The surface this binder covers is a patch of small and nonpolar side chains, spread over helix, strand and loop, with several arginines around it. It belongs to a Mycobacteriales protein containing an AbiEi family antitoxin domain (type IV toxin-antitoxin system), and the sequence here may be just one domain. None of these binders has been made or tested; all structures and effects on binding are computed.

Target sequence: MGVYGTPLPAALAQVPLRTLRARDAASVYAHPRAELARLADRGVLHRVATGYYVVVPQDRVGRRWLPGLEAAAAGIASAIYGPDDAVLMGISAARLHGAIPRALATAVVAVPGQHRPIALSDRRAIVRFVQRDTNLLDVERVETPLGPVLVTTPE

Starting minibinder, 76 residues: ERDDDDDDDDDDGVSWNRQTDREIAREFAAAIQEAIQENGDPDPETLEKAERFYRQFMESFQNFPITDDDDDDDDD

Predicted starting complex, target first:
């Protein structure tokens, strides 16, 4: 029953990879930075980095919940460049395929432009971007709790 | 319009692409070496897979020449 859990507007609830920036909410809220911060205080959103929020799955609102590093990195890159232009690569692709057996402090995402690294605010980790022509990469989709992410294949 | 990822993250005249790729490759190679040197016996299949991703990363870098497309107007 979501009567008192006022639903997040559909435009925000349906963003790719559940990841959004304040500018993505400007069409919905007059003061998007303040509103997203308020939603994060209520556990409806999770601030993953300064300026970046993940829509918490409805069954996890009010619970301790943290997106996986690689999914969060793909979400951030997708918010900047679009979901088809954010491809997990390098050590992050290896991690998703089980080739690196331990948790990482760095995620690597291939994107079509240059971008400075983004430090996460919910853990000690950093997202690094590498510029690639993402249309030329051999990719596959891997499901995550945030949605499908694109990942390079080793083949 | 200077915002952009850049609200502030404008470069210092250094291409982020080249420096970042070198650092990532170095960190990736180090992670593979740590897996080899740990007291646990590294699974050969897992190590071979990691090396394939490393090689793919290096090949994709070699096939994408560094270009300077810094216009100051990026938008995120």
């Amino acid at each position: 029953m979501g009567v008192y859990g006022t639903p997040l507007p559909a435009a925000l609830a349906q963003v790719p990879l559940r990841t959004l920036r304040a500018r993505d909410a400007a069409s919905v809220y007059a003061h998007p930075r303040a509103e997203l911060a308020r939603l994060a205080d209520r556990g409806v959103l999770h601030r993953v980095a300064t300026g970046y929020y993940v829509v918490v799955p409805q069954d996890r609102v009010g619970r301790r919940w943290l997106p996986g590093l690689e999914a969060a990195a793909a979400g951030i890159a997708s918010a900047i460049y679009g979901p088809d232009d954010a491809v997990l690569m390098g050590i992050s692709a290896a991690r998703l395929h089980g080739a690196i057996p331990r948790a990482l402090a760095t995620a690597v995402v291939a994107v079509p432009g240059q971008h400075r690294p983004i430090a996460l605010s919910d853990r000690r980790a950093i997202v690094r971007f590498v510029q690639r022509d993402t249309n030329l990469l051999d990719v596959e989709r891997v499901e995550t709790p945030l949605g499908p992410v694109l990942v390079t294949t080793p083949e | 319009e200077r915002d952009d990822d850049d609200d502030d993250d404008d470069d210092d005249g250094v291409s982020w692409n080249r420096q970042t790729d070198r650092e990532i490759a170095r960190e990736f190679a180090a992670a593979i070496q740590e897996a080899i040197q740990e007291n646990g016996d590294p699974d050969p299949e897992t190590l071979e897979k990691a090396e394939r991703f490393y090689r793919q990363f290096m090949e994709s870098f070699q096939n994408f020449p560094i270009t300077d497309d810094d216009d100051d107007d990026d938008d995120d």

Two binder helices make most of the contacts. On the first, I24 rests against target V108 and R128, and F28 against target G90, I91 and A94. Binder D21, E23, E27 and E34 form salt bridges with target arginines. On the second, F53 lies against target A93, A94, H97, T153 and P154, and F57 against target M89, G90 and V130.

Each variant is compared with the baseline, the best design so far, which is initially the starting sequence. Replacements are always in the binder.

The first variant combines D5K, E23R, T46N and F57E, and it underperforms badly in silico. No reliable binding arrangement emerges. R23 would face target R128 with a like charge in place of a salt bridge, and E57 would put a carboxylate on the nonpolar site at target M89 and V130. Either could be costly, but their effects cannot be separated.

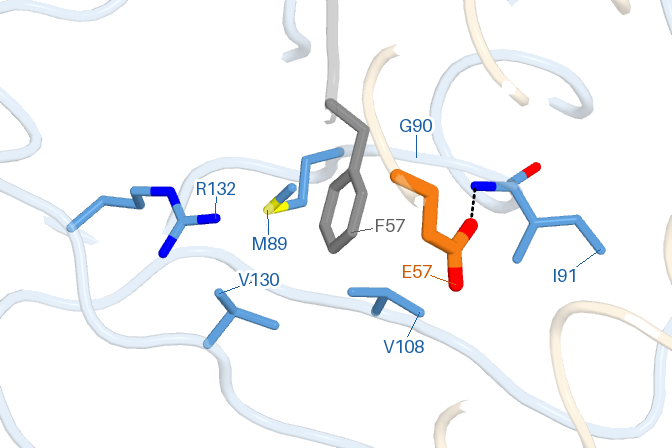
F57E near target M89, G90 and V130, with the old side chain in gray, the new one in orange and target residues in blue. Only one of the repeated predictions is pictured each time, with dashes for its possible hydrogen bonds; the text goes by what most predictions agree on, which may be fewer bonds.

E34H leaves the rank about where it was. The salt bridge with target R102 dwindles to a glancing contact, while binder F28 picks up target I100. This ion pair appears dispensable, perhaps because water competes well for exposed charges. The baseline stands.

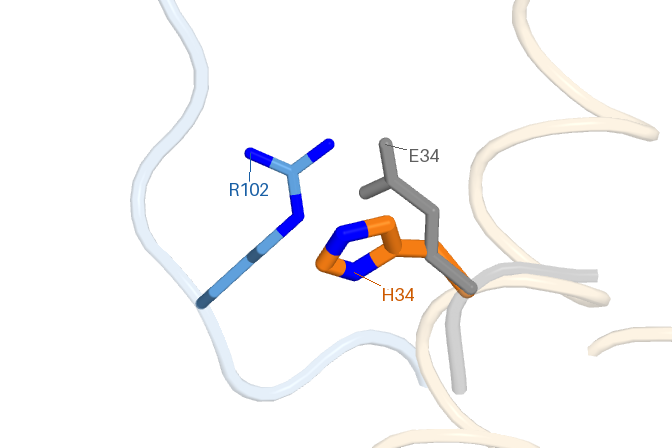
E34H beside target R102.

With D5N, D9E, F28T and F57Y, the design ranks lower. Its placement is too uncertain to read contacts from. Binder positions 5 and 9 had no lasting contacts, so suspicion falls on the phenylalanines: threonine offers much less surface to target I91 and A94, and tyrosine brings a hydroxyl to a nonpolar site.

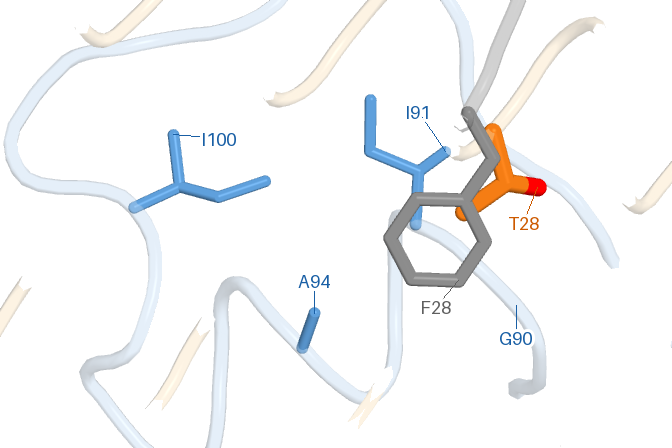
F28T with target G90, I91, A94 and I100.

F28L, T46V, A50V and F57D together make the modelled interaction far weaker. The binder finds no dependable position. Both rings next to target G90 are gone, one exchanged for a charge that would be expensive to bury. The valines near target A99 cannot be judged in this company.

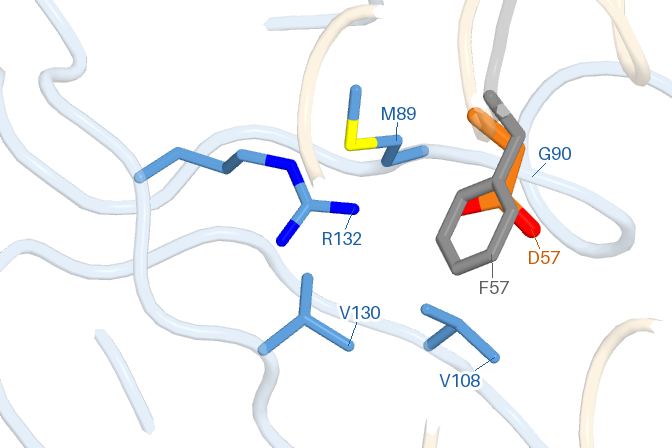
F57D near target M89, G90 and V130, with the variant laid onto the earlier design's pose.

Q56N makes little difference in silico. Glutamine hydrogen-bonds to target T152 and the backbone of T153, whereas the shorter asparagine only grazes this region. Those bonds seem to add little net benefit, and Q56 stays for now.

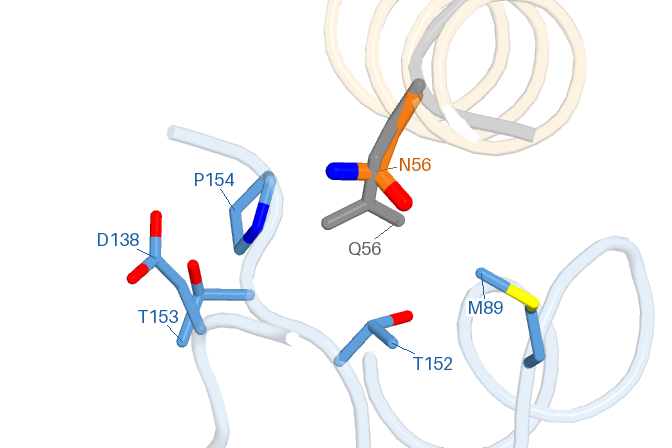
Q56N beside target M89, T152 and T153.

The combination of K49V, F53I, Q56Y and F57I ranks far lower. The prediction settles on no clear complex. Binder K49, which bonded to the backbone of target H97, is replaced along with both second-helix phenylalanines. Isoleucine is hydrophobic too, but its branched shape may be a poor substitute for a broad, flat ring.

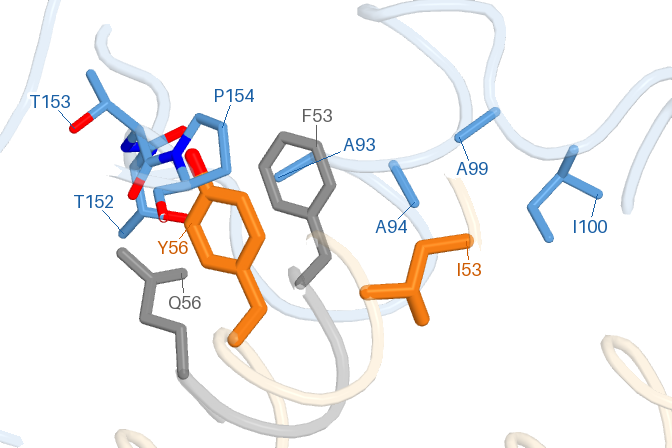
F53I and Q56Y near target A93, A94 and T152 to P154, with the variant superimposed on the earlier design's pose.

P42Y outperforms the baseline in silico. The proline, in a binder loop, had no lasting hold on the target; tyrosine lies against target P101 and hydrogen-bonds to the backbone of A99. Binder A35 and A50 also gain contacts with this target loop, though binder R52 leaves target P154. Aromatic rings sit well against proline, and the added coverage probably explains the gain. Y42 is carried forward.

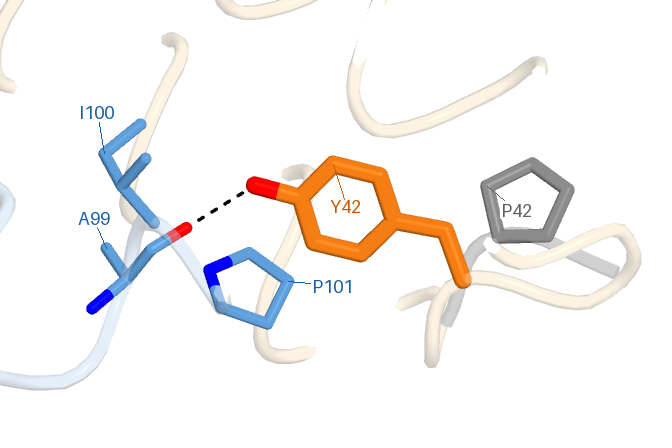
P42Y with target A99, I100 and P101.

For D11L, W16T, K49H and F57I, the modelled interaction gets much weaker. No trustworthy arrangement is found. The old W16 touched target H115 and R116, and K49 reached target H97 and A99. F57I is shared with an earlier poor variant, which implicates it without isolating it.

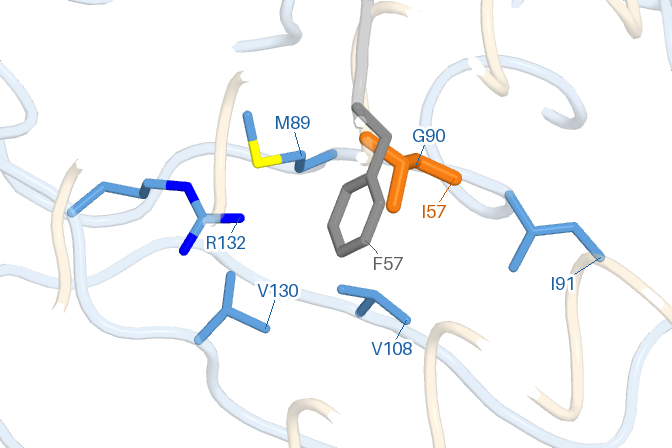
F57I near target M89, G90 and V130, shown with the variant placed on the earlier design's pose.

A variant carrying W16R, F64N, I66P and D70V ranks higher. F64 lay against target Q131 and R132; N64 touches R132, D133 and L136 and hydrogen-bonds to the backbone of D133. Binder P66 now covers target Q131, while R16 and V70 make no persistent contacts. A better fit along this polar stretch is a plausible cause, and losing the tryptophan is evidently affordable. All four replacements enter the baseline.

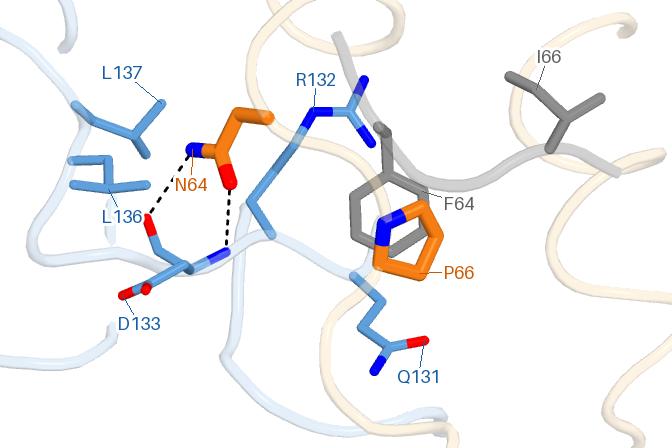
F64N and I66P along target Q131, R132, D133 and L136.

Pairing E27K with F28Y sends the design far lower in rank. The binder cannot be placed with confidence. Lysine turns an attraction to target R128 into a likely repulsion, and the tyrosine hydroxyl may lack room or a partner near target I91 and A94. Either or both could be responsible.

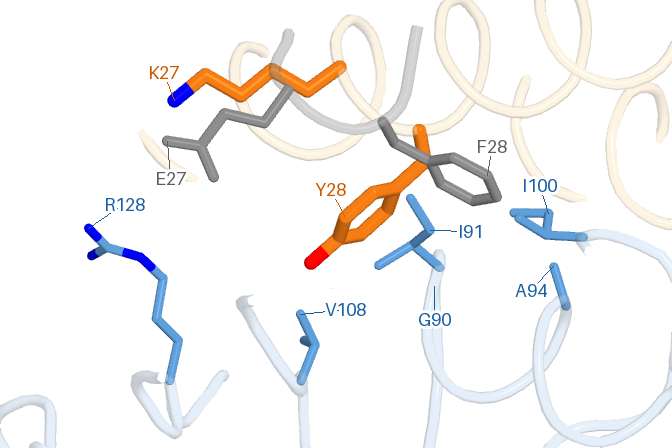
F28Y and E27K near target G90, I91, A94 and R128.

D10T with K49R performs about as well as the baseline in silico. Binder position 10 stays clear of the target. R49 trades contact with target A99 for contact with H97 and a hydrogen bond to its backbone, while binder P66 loses target Q131. The exchange looks roughly even, and neither replacement is kept.

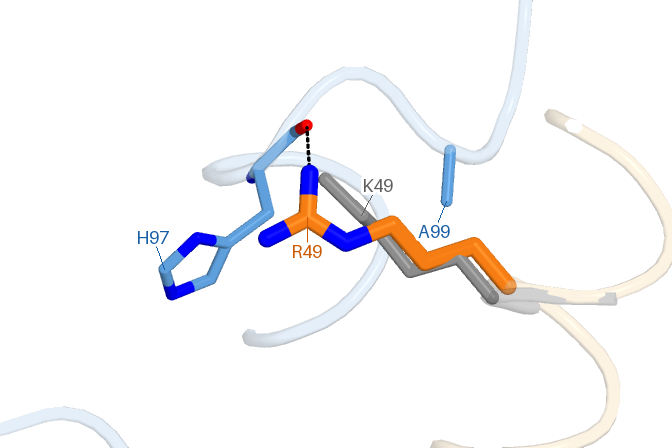
K49R beside target H97 and A99.

When Q56K and F61M are introduced, the modelled interaction gets stronger. K56 gives up glutamine's bond to target T152, reaching instead along P154 and E155 and bonding to the E155 backbone. A long, positive side chain may suit this acidic end of the target sequence. M61 only brushes target R132, where F61 had rested, and binder S60 now fits against that arginine. The credit cannot be divided, and both replacements join the baseline.

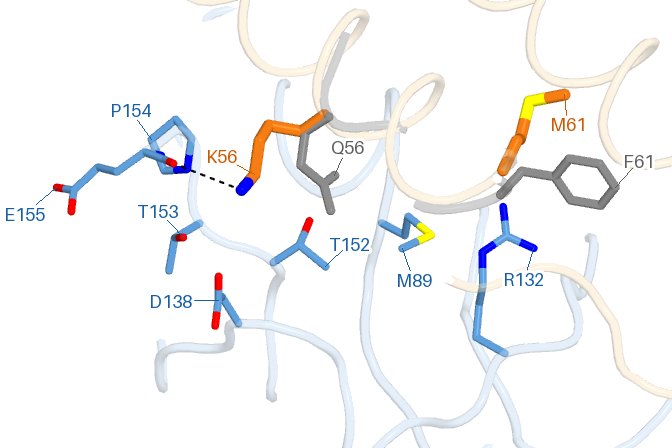
Q56K and F61M with target R132, T152, P154 and E155.

A35M plus T46R ranks level with the baseline. M35 touches target P101, as alanine did. R46 keeps the contact with target A99, adds P101 and bonds to the backbone of G98. However, binder Y42 and A50 lose their contacts with this loop, so the larger side chains seem to substitute for existing coverage. The pair is not retained.

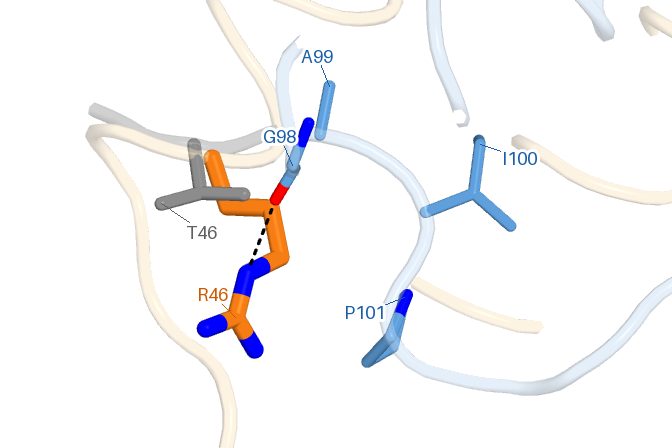
T46R with target G98, A99 and P101.

T46R alone also leaves the modelled interaction essentially unchanged. The bond to the backbone of target G98 forms again, and binder Y42 keeps its contacts, suggesting that their earlier loss involved M35. The contacts do not explain why the extra bond brings no gain. T46 remains.

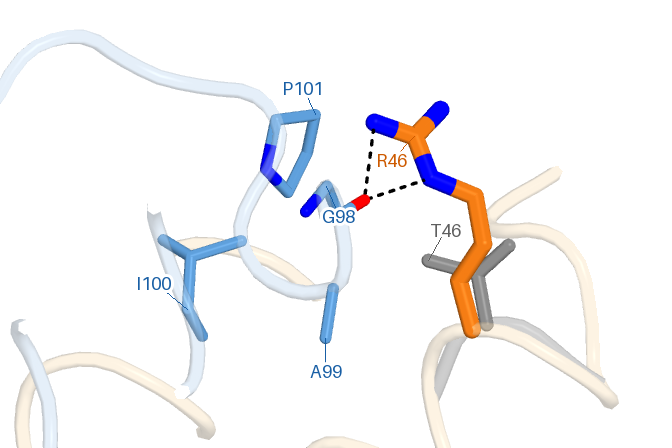
T46R beside the target loop from G98 to P101.

The set E27D, F28W, E34Y and P66N underperforms by a wide margin in silico. The shorter D27 scarcely reaches target R128, Y34 loses R102, and N66 only skims Q131. W28 still meets target G90, I91 and A94, but the binder shifts: its N17 and K56 find new contacts while its N64 loses target D133. The bulkier ring may contribute to that movement, though the other replacements cloud the picture.

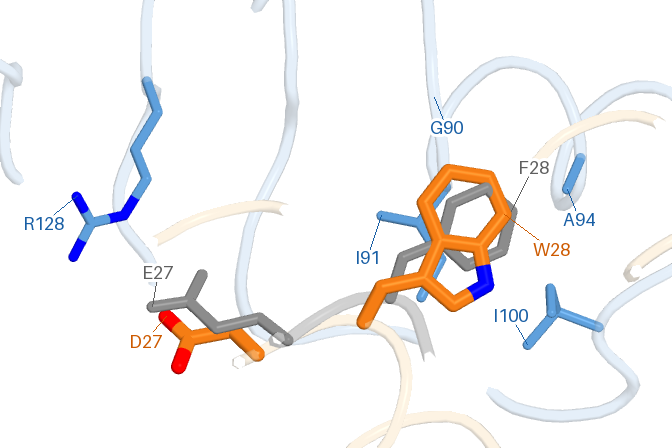
F28W and E27D with target G90, I91, A94 and R128.

With G13R and F28L, the modelled interaction gets weaker. Binder position 13 has no lasting contact before or after. Leucine keeps target G90 and I91 but misses A94, and the bridge from binder E34 to target R102 disappears. Since E34H lost that bridge at little cost, poorer filling of the site at position 28 is the likelier cause.

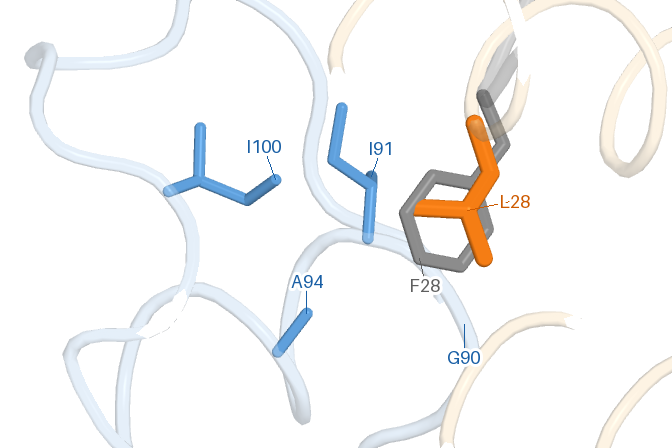
F28L against target G90, I91 and A94.

N64R ranks neither higher nor lower to any real degree. Arginine gives up target D133 and L136 and brings its charge close to target R132, and binder P66 loses target Q131. Meanwhile, binder N63 and S60 make backbone hydrogen bonds with target D133 and R132, respectively, which may compensate. The baseline keeps N64.

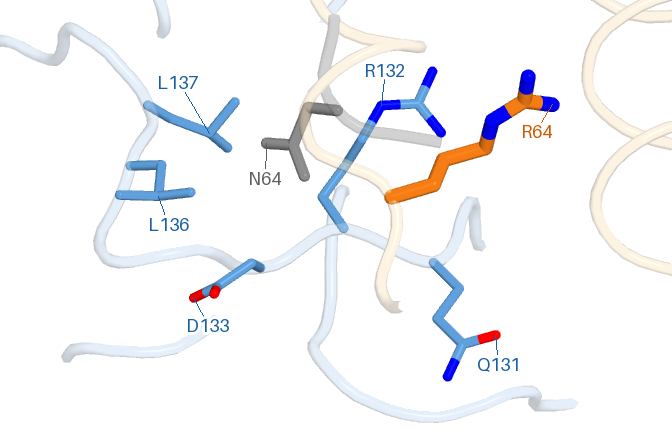
N64R near target R132, D133 and L136.

I24M together with F57R underperforms sharply in silico. No convincing complex is predicted. Flexible methionine replaces the isoleucine that rested on target V108 and R128, and arginine would bring a charge to target M89 and V130. The charge is the stronger suspect, although neither replacement is tried alone.

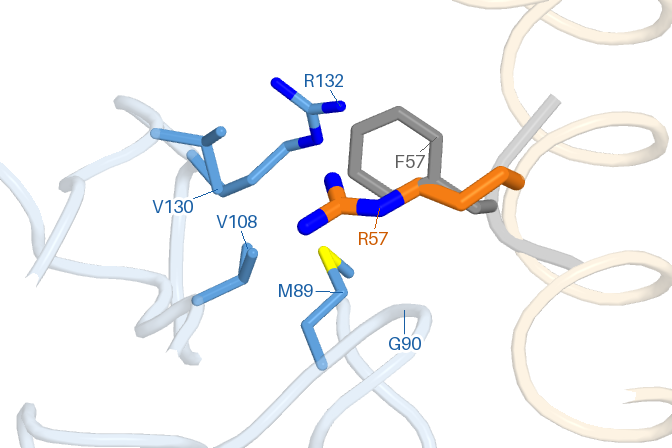
F57R near target M89, V130 and R132, with the variant overlaid on the earlier design's pose.

Under F53Y, the modelled interaction holds steady. The ring stays against target A93, A94, H97 and P154, loses T153 and gains a hydrogen bond to H97. Having a polar partner may be what makes the hydroxyl tolerable here. F53 is retained.

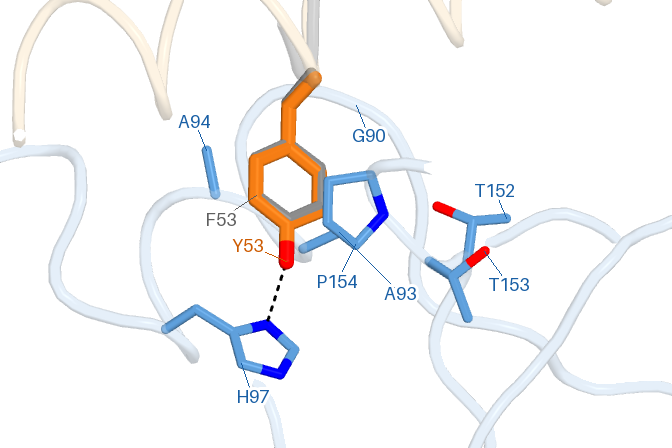
F53Y with target A93, A94, H97 and P154.

The best design overall is the baseline carrying W16R, P42Y, Q56K, F61M, F64N, I66P and D70V. It ranks far higher than the starting design, and its interface is predicted with confidence.

Final sequence: ERDDDDDDDDDDGVSRNRQTDREIAREFAAAIQEAIQENGDYDPETLEKAERFYRKFMESMQNNPPTDDVDDDDDD

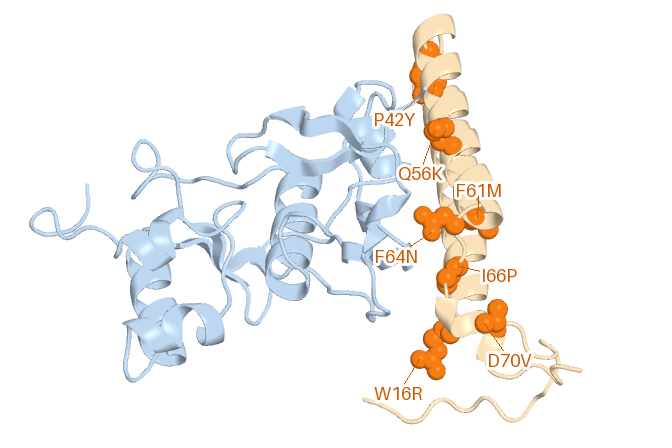
The whole final complex, with the target in pale blue, the binder in pale orange and side chains that differ from the start as orange spheres.

For this target, the predictions favor an aromatic core: phenylalanine at binder position 28 over target G90, I91 and A94, phenylalanine at 57 over target M89, G90 and V130, and phenylalanine or tyrosine at 53 beside target H97. Every variant altering 28 or 57 ranks lower, although each includes other replacements. Next to this core, the best design keeps isoleucine at 24 and glutamates at 23 and 27 facing target R128.

At the edges, the predictions favor tyrosine at binder position 42 against target P101, the one gain traced to a single replacement. They also favor, as parts of larger sets, lysine at 56 toward target E155, and asparagine at 64 with proline at 66 along target Q131 to D133. Binder positions 34, 46, 49 and 64 tolerate some change, and an added hydrogen bond does not by itself promise a higher rank. The changes to avoid, on this computed evidence, are charges at 57, resized or more polar side chains at 28 and 57, and positive residues opposite target R128.